The target is an HPF/RaiA family ribosome-associated protein from Gammaproteobacteria.

Target sequence: MHIEINAADGVERSAALDDHIRERLERVERHHGNRLTQIIVHLKDTNARKGGVDKLCGMEARPTGLDPISVHAVDTDIYLAVRDASEKLDRAIEHRLGRQAAGQ

Starting antibody Fv, each chain numbered sequentially: VH: QVQLQQSGPELVKPGASVKISCKASGYTFTDYSMSWVKQRPGEGPEWIGRINPKDGDTSSTGKFKDKATLTADKSSNTAYIHLSSLTSEDSAVYFCARQSSTGSLNYWGQGTTLTVSS VL: DIQMTQSPASLSASVGEAVTITCRLSENTNNFLAWYQQKQGKSPQLLVYRAGFNREGVPSRFSGSGSGTQFSLKINSLQPEDFGTYYCQHGSKNSVTFGGGTKLEIK

Modelled complex:
């Protein structure tokens, strides 16, 4: 499973943040990694111009042969936004794949 | 699954050298540094140093600078620690561990017991 | 050289209690502090990284906190499997230091 990380306005990408993203996605890879080709992570600060801090983490999973699954989370701390988005992603993939199994 | 498999126990005489291996699997070997950690019986872990397998860059504490040489072989996904001029103080369990960019050690080998005995 | 003082050195507690282990650094650093658990005869295992983030699979009863020079690991609702030795660790890419350890025994 390939992980692509894109940081935009107001979010500084660092090795520490990259390591955190990979750590948070280990559960997704363990549970669903054989069913996914890629995860794309999007990071941005939605309030950068106001001087507030409102960090967004979006995650898109690309299941083999299925439409992409997208989630997002927002927090003042980008590390928390990443954690929350990864947990949402794991649940969203499980729901999609659980529906496919039930529809057999 | 990330796995770090270390070579077996070593019993050696003082003054000898030893090379301990750590074979990595379940991840891209060149994406993470490999740490080495010493632990004597009844003591806490002591960091020796790390190697970046991508370019061979190393760092270690001054205590181990002349004791330990760290190497990595990208073709076999294996990291090595070479310990020289062994004394009884070198008797310990030696661990390899995968290192994050912030120094946390998120996967550990099973440990290699080194006994230096006359 | 960063000096690390981990306390207490040993601790005895009953199942269901909460315990707190502390780690004090000699100088103010970033939050690159980790906590490890080690069982007798096993390698250490990472519990918490970056002061407050649990590693995947670590139960939520483990909670790390702190910043600057003082950090804590709290274990809520202690379970029998939680006994062992705990270490804090400060580090960067080129420098890793462990605390002296806390031996946790279950009554």
């Amino acid at each position: 499973m390939h992980i692509e990380i894109n940081a935009a306005d107001g979010v500084e990408r660092s090795a520490a943040l990259d390591d955190h993203i990979r750590e948070r996605l280990e559960r997704v890879e363990r549970h669903h990694g054989n069913r996914l080709t890629q995860i794309i992570v999007h990071l941005k600060d939605t309030n950068a111009r106001k001087g507030g801090v409102d960090k967004l983490c979006g995650m898109e999973a690309r299941p083999t042969g299925l439409d992409p699954i997208s989630v997002h989370a927002v927090d003042t701390d980008i590390y928390l936004a990443v954690r929350d988005a990864s947990e949402k992603l794991d649940r969203a993939i499980e729901h999609r794949l659980g529906r496919q199994a039930a529809g057999q | 699954q990330v796995q770090l498999q270390q070579s077996g126990p070593e019993l050696v005489k003082p003054g000898a050298s030893v090379k301990i291996s750590c074979k990595a699997s379940g991840y891209t070997f060149t994406d993470y540094s490999m740490s080495w950690v010493k632990q004597r019986p009844g003591e806490g872990p002591e960091w020796i140093g790390r190697i970046n397998p991508k370019d061979g860059d190393t760092s270690s504490t001054g205590k181990f600078k002349d004791k330990a040489t760290l190497t990595a072989d990208k073709s076999s996904n294996t990291a090595y620690i070479h310990l020289s001029s062994l004394t009884s103080e070198d008797s310990a369990v030696y661990f390899c561990a995968r290192q994050s960019s912030t120094g946390s050690l998120n996967y550990w080998g099973q440990g290699t017991t080194l006994t230096v005995s006359s | 050289d960063i000096q690390m003082t981990q306390s207490p050195a040993s601790l005895s507690a009953s199942v269901g209690e909460a315990v707190t282990i502390t780690c004090r650094l000699s100088e103010n650093t970033n939050n690159f502090l980790a906590w490890y658990q080690q069982k007798q005869g096993k390698s250490p295992q990472l519990l918490v990284y970056r002061a407050g983030f649990n590693r995947e699979g670590v139960p939520s009863r483990f909670s790390g906190s702190g910043s600057g020079t003082q950090f804590s690991l709290k274990i809520n609702s202690l379970q029998p499997e939680d006994f062992g030795t705990y270490y804090c660790q400060h580090g960067s890419k080129n420098s890793v230091t462990f605390g002296g350890g806390t031996k946790l025994e279950i009554k």

All structures and binding effects here are predictions, not measurements, and may be mistaken.

## Design 1

What happens when heavy S101R is combined with light F32M, Y49F and F53L?

Predicted affinity is far lower than for the starting design. Originally, heavy Ser101 hydrogen-bonds to target Ala15, Ala16 and Asp19, and light Tyr49 to target His20 and Arg24. Phenylalanine lacks tyrosine's hydroxyl, which may matter, but the new complex is too uncertain to interpret.

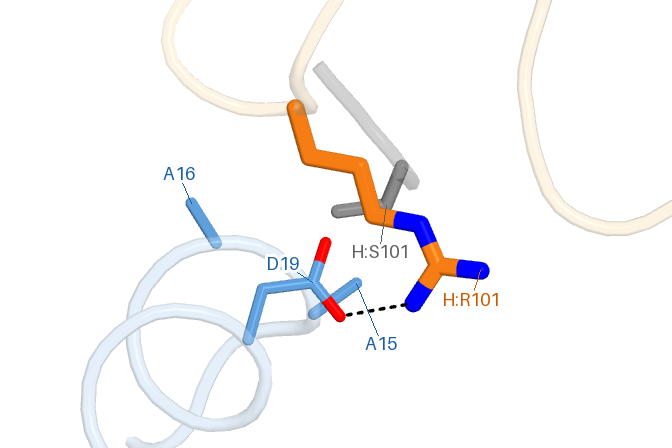
Heavy S101R beside target Ala15, Ala16 and Asp19, with the old side chain gray, the new one orange and target residues blue. Only one of the repeated predictions is pictured each time, with dashes for its possible hydrogen bonds; a bond that most other predictions lack is treated as absent in the text.

## Design 2

How does heavy S101R fare alongside heavy Y107E and light Y49D and R50K?

It greatly underperforms the start in silico, and no reliable pose emerges. Heavy Tyr107 normally hydrogen-bonds to target Glu26, while light Tyr49 lies against target Glu23, so the new acids may be repelled.

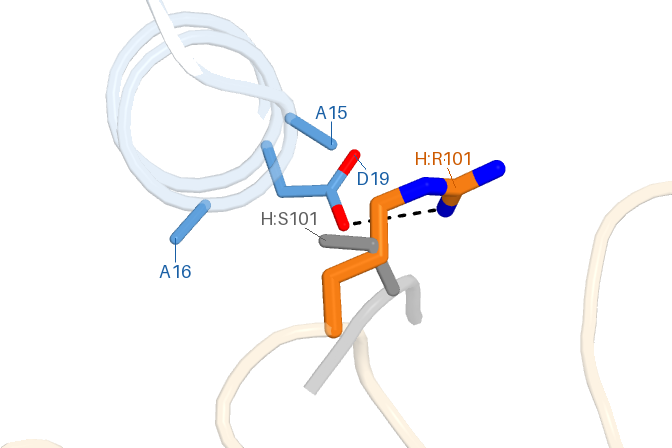
Heavy S101R near target Ala15, Ala16 and Asp19.

## Design 3

What comes of pairing heavy S101Y with light N54P?

This design ranks higher, and both swaps are carried forward. In CDR-H3, Tyr101 trades serine's side-chain hydrogen bonds for packing across target Ala15, Ala16 and Asp19, keeping its backbone bond to Asp19. Heavy Tyr32 now also engages that aspartate, and light Pro54 preserves a backbone bond to target Arg24. A broad ring plausibly covers the small alanines well, though neither swap is tested alone.

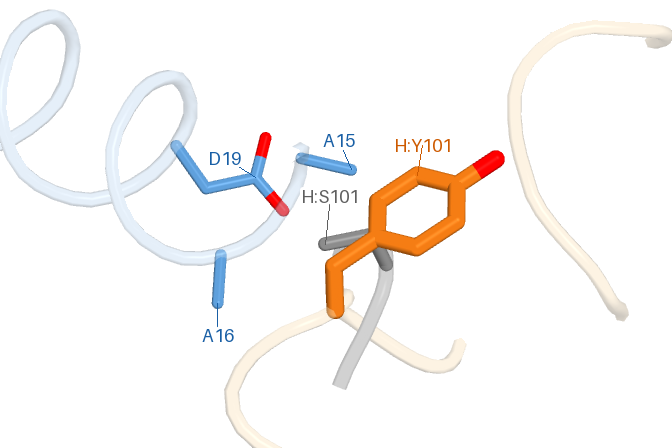
Heavy S101Y with target Ala15, Ala16 and Asp19.

## Design 4

Where do heavy S100A and Y101K leave the ranking?

The pair ranks lower than the best design so far. Heavy residue 100 only grazes target Asp19 either way. Lys101 retains contact with target Ala15 and Asp19 but loses Ala16, apparently without a salt bridge to compensate.

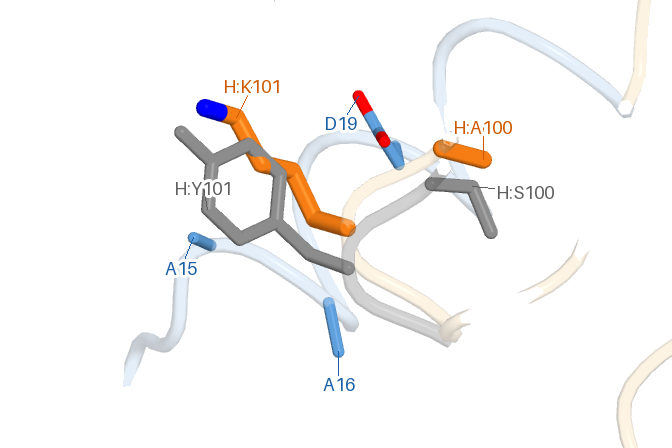
Heavy Y101K and S100A by target Ala15, Ala16 and Asp19.

## Design 5

How does the calculation treat heavy Y101M with light P54D?

It strongly disfavors them. Heavy Met101 loses the packing against target Ala16 and the backbone bond to Asp19. Light Asp54 still bonds to target Arg24, and light Arg55 gains a salt bridge to target Glu23. The CDR-H3 losses may outweigh that gain, or removing proline may loosen CDR-L2.

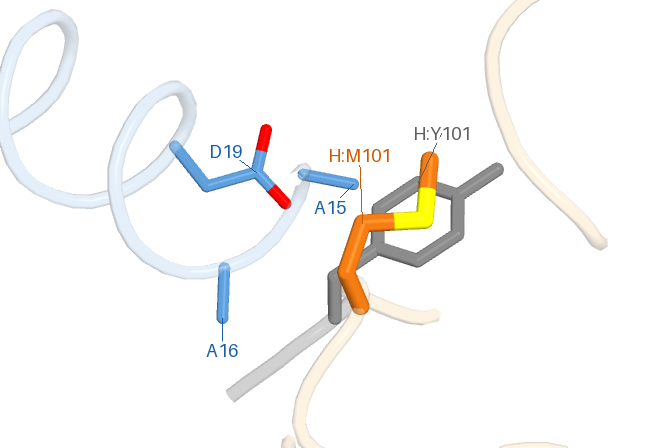
Heavy Y101M alongside target Ala15, Ala16 and Asp19.

## Design 6

What about heavy S100D and Y101D with light F53Y and E56A?

Predicted affinity drops sharply, and the antibody cannot be placed with confidence. Two new acids near target Asp19 probably cause repulsion, and alanine cannot maintain light Glu56's salt bridge to target Arg30.

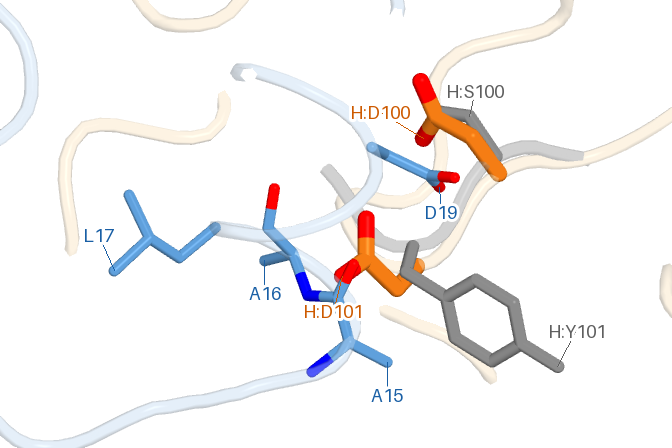
Heavy Y101D and S100D, overlaid on the earlier pose, with target Ala15, Ala16, Leu17 and Asp19.

## Design 7

What follows from heavy Y32N plus light F53W, P54E and E56K?

The design ranks far lower. With no dependable structure, the old contacts are the only guide: light Lys56 would put a positive charge near target Arg30, and heavy Asn32 may be too short to reach target Asp19 as tyrosine does.

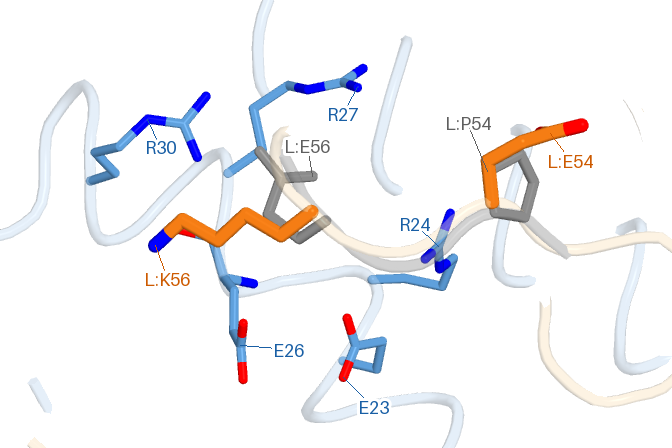
Light E56K and P54E, overlaid on the earlier pose, with target Glu23, Arg24, Glu26, Arg27 and Arg30.

## Design 8

What is the effect of light Y49A and P54A?

Together they underperform by a wide margin in silico, leaving the pose unresolved. Light residue 54 bonds to target Arg24 through its backbone, which alanine retains. The likelier cost is losing light Tyr49, a framework residue that rests against target His20 and Glu23.

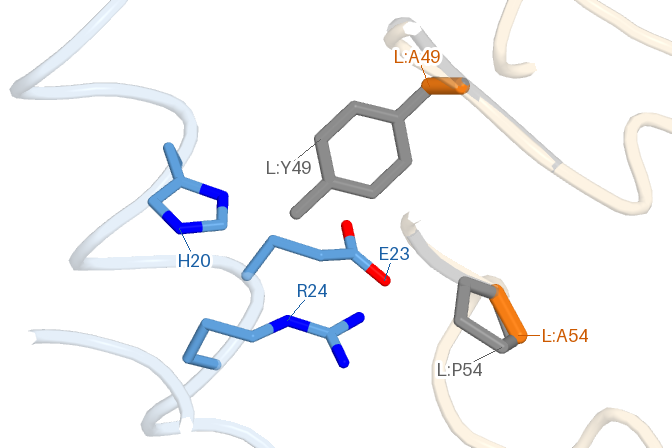
Light Y49A and P54A, overlaid on the earlier pose, with target His20, Glu23 and Arg24.

## Design 9

How do light R50L and S95T compare with the best design so far?

The calculation favors them, and both are kept. Light Leu50 touches target His20 as well as Tyr79, which arginine already reaches, while light Thr95 makes no lasting contact. Heavy Ser100 gains a hydrogen bond to target Asp19, although heavy Tyr101 loses target Ala16. Leucine's nonpolar surface may suit the two rings, but its contribution is not isolated.

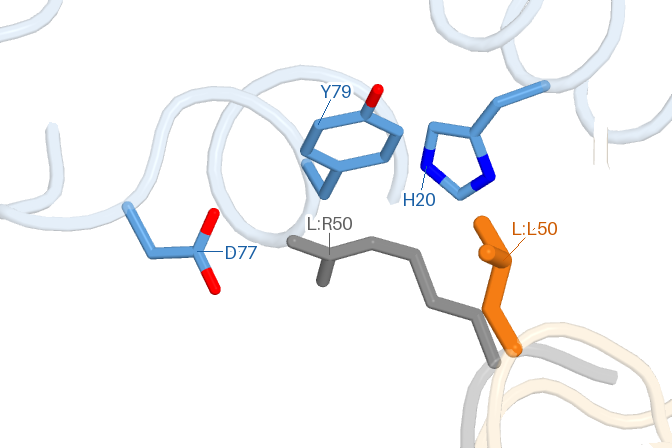
Light R50L near target His20, Asp77 and Tyr79.

## Design 10

What does heavy T102L do together with light N30G, L50R and G52L?

Predicted affinity is higher, making this the best design so far, with light Arg50 restored. Where heavy Thr102 meets only target Ala16, leucine also reaches Asp19 and His20, and heavy Tyr101 regains Ala16. Light Leu52 brushes target Leu80, and light Gly30 has no stable contact.

In exchange, light Arg50 gives up target His20, and hydrogen bonds disappear from heavy Ser100 to target Asp19 and from light Glu56 to target Glu23. Wider packing by heavy Leu102 could explain the gain, though all four swaps arrive together.

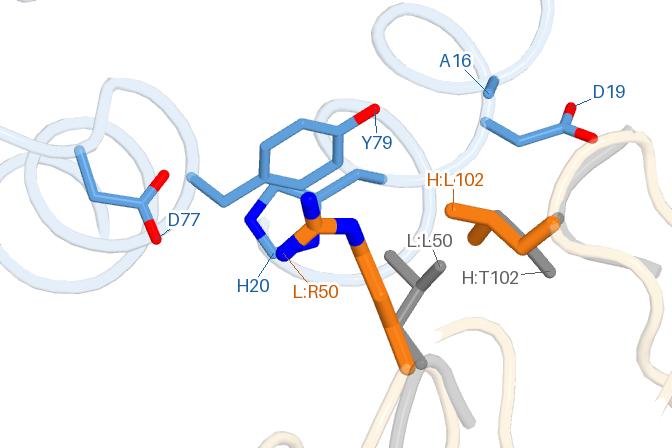
Heavy T102L and light L50R with target Ala16, Asp19, His20, Asp77 and Tyr79.

## Design 11

Where does heavy S100R with light Y49R, R50V and E56D place?

It ranks far below Design 10 and yields no trustworthy complex. Possible costs include losing light Tyr49's ring against target His20 and shortening light Glu56, which pairs with target Arg30.

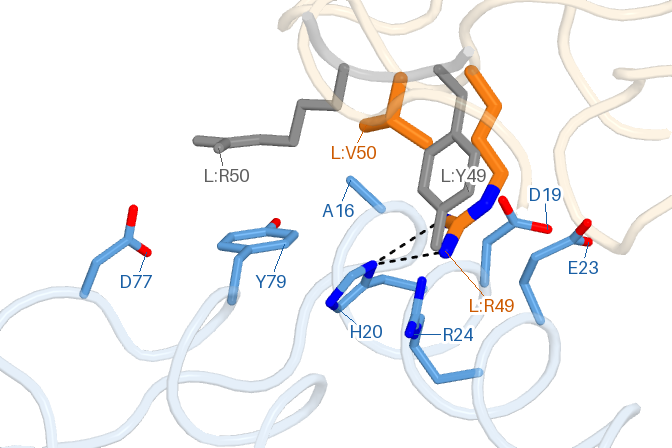
Light Y49R and R50V amid target His20, Glu23, Arg24 and Tyr79.

## Design 12

What if light Y49R is paired with light R50K?

The calculation heavily disfavors this pair. Light Arg49 forms a salt bridge with target Glu23 but loses tyrosine's hydrogen bonds to His20 and Arg24 and its packing against His20. Light Lys50 still meets target Tyr79. Heavy-chain contacts with target Ala16, Asp19 and Glu26 also slip, suggesting that a new charge pair cannot replace the tyrosine's fit.

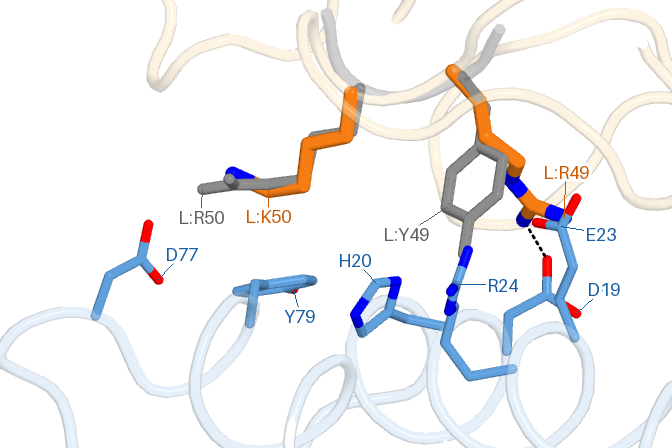
Light Y49R and R50K beside target His20, Glu23, Arg24 and Tyr79.

## Design 13

How do heavy Y32D and light Y49L, P54G and R55H perform?

They underperform severely in silico, and their contacts cannot be read reliably. Heavy Asp32 would face a like charge in target Asp19, light Leu49 lacks tyrosine's hydroxyl, and mostly neutral histidine is unlikely to preserve light Arg55's salt bridge to target Glu23.

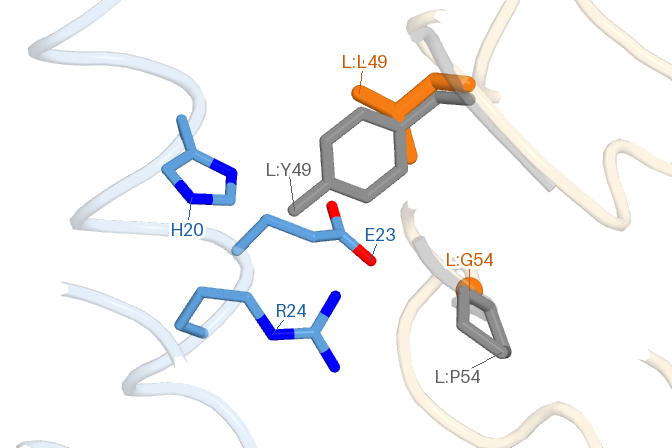
Light Y49L and P54G, overlaid on the earlier pose, with target His20, Glu23 and Arg24.

## Design 14

What results from heavy S100G and light F53T?

Predicted affinity is much lower, with no settled pose. Light Phe53 nestles against target His20, Tyr79, Leu80 and Arg83, a patch threonine is probably too small to cover. Heavy Ser100 hardly meets the target, although glycine could make its loop more flexible.

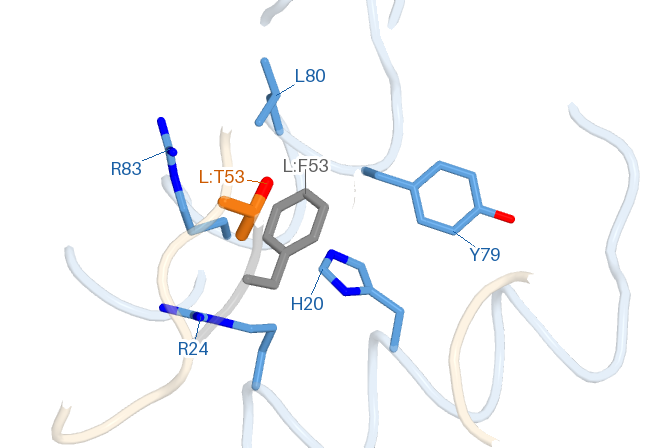
Light F53T with target His20, Arg24, Tyr79, Leu80 and Arg83.

## Design 15

How does the ranking respond to heavy Y32L and L102A?

The design ranks far lower. Heavy Tyr32's hold on target Asp19 is gone, as is heavy Leu102's packing against target Ala16, Asp19 and His20. Neither replacement makes a steady contact, presumably for lack of reach. Heavy Tyr107 also loses its hydrogen bond to target Glu26.

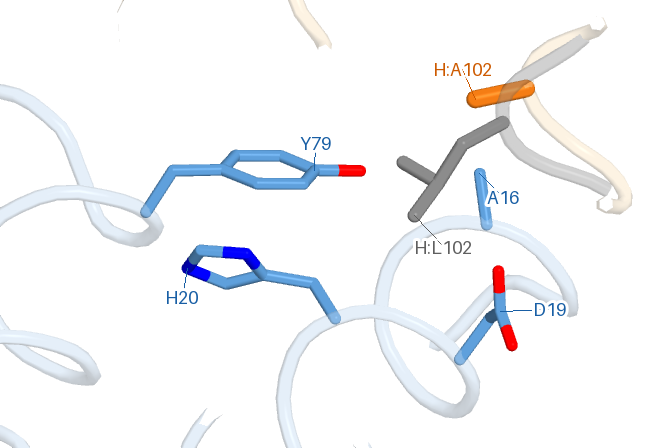
Heavy L102A near target Ala16, Asp19, His20 and Tyr79.

## Design 16

And heavy Y32H and L102M with light F53D and R55D?

This set is strongly disfavored by the calculation, and its binding geometry remains unclear. Light Asp53 would bring charge to the largely nonpolar patch that phenylalanine covers, while light Asp55 could turn attraction to target Glu23 into repulsion. The heavy swaps cannot be judged separately.

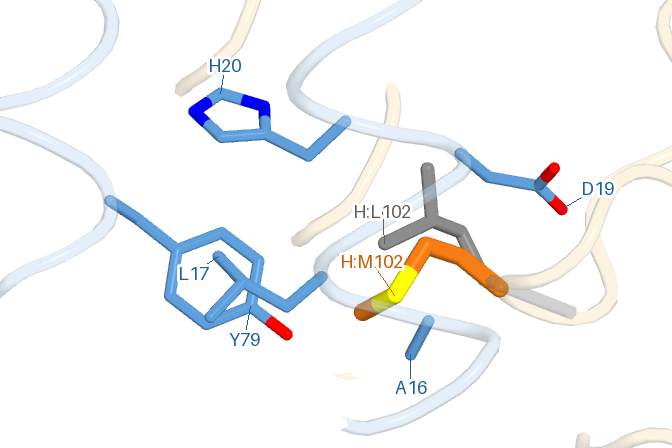
Heavy L102M, overlaid on the earlier pose, with target Ala16, Leu17, Asp19, His20 and Tyr79.

## Design 17

What changes with heavy Y101R and light P54N?

Predicted affinity is about the same, so neither swap is kept. Heavy Arg101 loses target Ala16 but adds a salt bridge to Asp19, and light Asn54 keeps the backbone bond to target Arg24. At target Glu23, light Glu56 regains its backbone bond while light Arg55 loses its salt bridge. Heavy Tyr107's bond to target Glu26 also goes. Gains and losses appear to cancel.

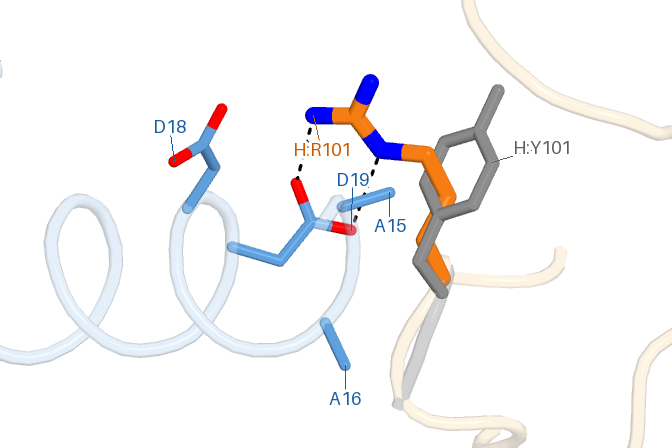
Heavy Y101R beside target Ala15, Ala16, Asp18 and Asp19.

## The overall best

Design 10 is the best overall, with predicted affinity far above the start and a confidently modelled interface. It carries heavy S101Y and T102L and light N30G, G52L, N54P and S95T.

Final sequence: VH: QVQLQQSGPELVKPGASVKISCKASGYTFTDYSMSWVKQRPGEGPEWIGRINPKDGDTSSTGKFKDKATLTADKSSNTAYIHLSSLTSEDSAVYFCARQSYLGSLNYWGQGTTLTVSS VL: DIQMTQSPASLSASVGEAVTITCRLSENTGNFLAWYQQKQGKSPQLLVYRALFPREGVPSRFSGSGSGTQFSLKINSLQPEDFGTYYCQHGSKNTVTFGGGTKLEIK

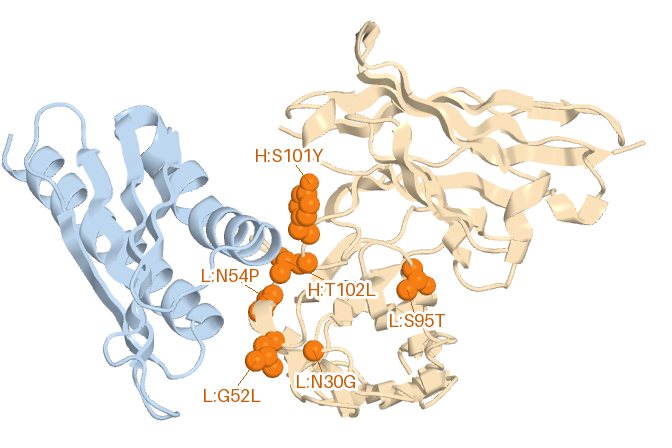
The final complex, with the target pale blue, the binder pale orange and side chains that differ from the start as orange spheres.

## What does this target want from a binder?

The predictions favor substantial side chains over the target helix from Ala15 to His20: heavy Tyr101 and Leu102 for packing, and heavy Tyr32 for a hydrogen bond to target Asp19. Arginine at heavy 101 looks comparable when accompanied by light Asn54.

They also favor two light-chain aromatics: Tyr49, bonding to target His20 and Arg24, and Phe53, covering target His20, Tyr79, Leu80 and Arg83. Complementary charges extend the interface, light Arg55 pairing with target Glu23 and light Glu56 with target Arg30. Heavy Tyr107 bonds to target Glu26, light Pro54 reaches target Arg24 through its backbone, and light residue 50 can cover target Tyr79 with arginine or leucine.

The calculations disfavor designs that replace light Tyr49 or Phe53, shrink heavy Tyr32 or Leu102, reverse the paired charges, or put acids near target Asp19, Glu23 or Glu26. Because every design combines swaps, these preferences for individual positions remain inferences.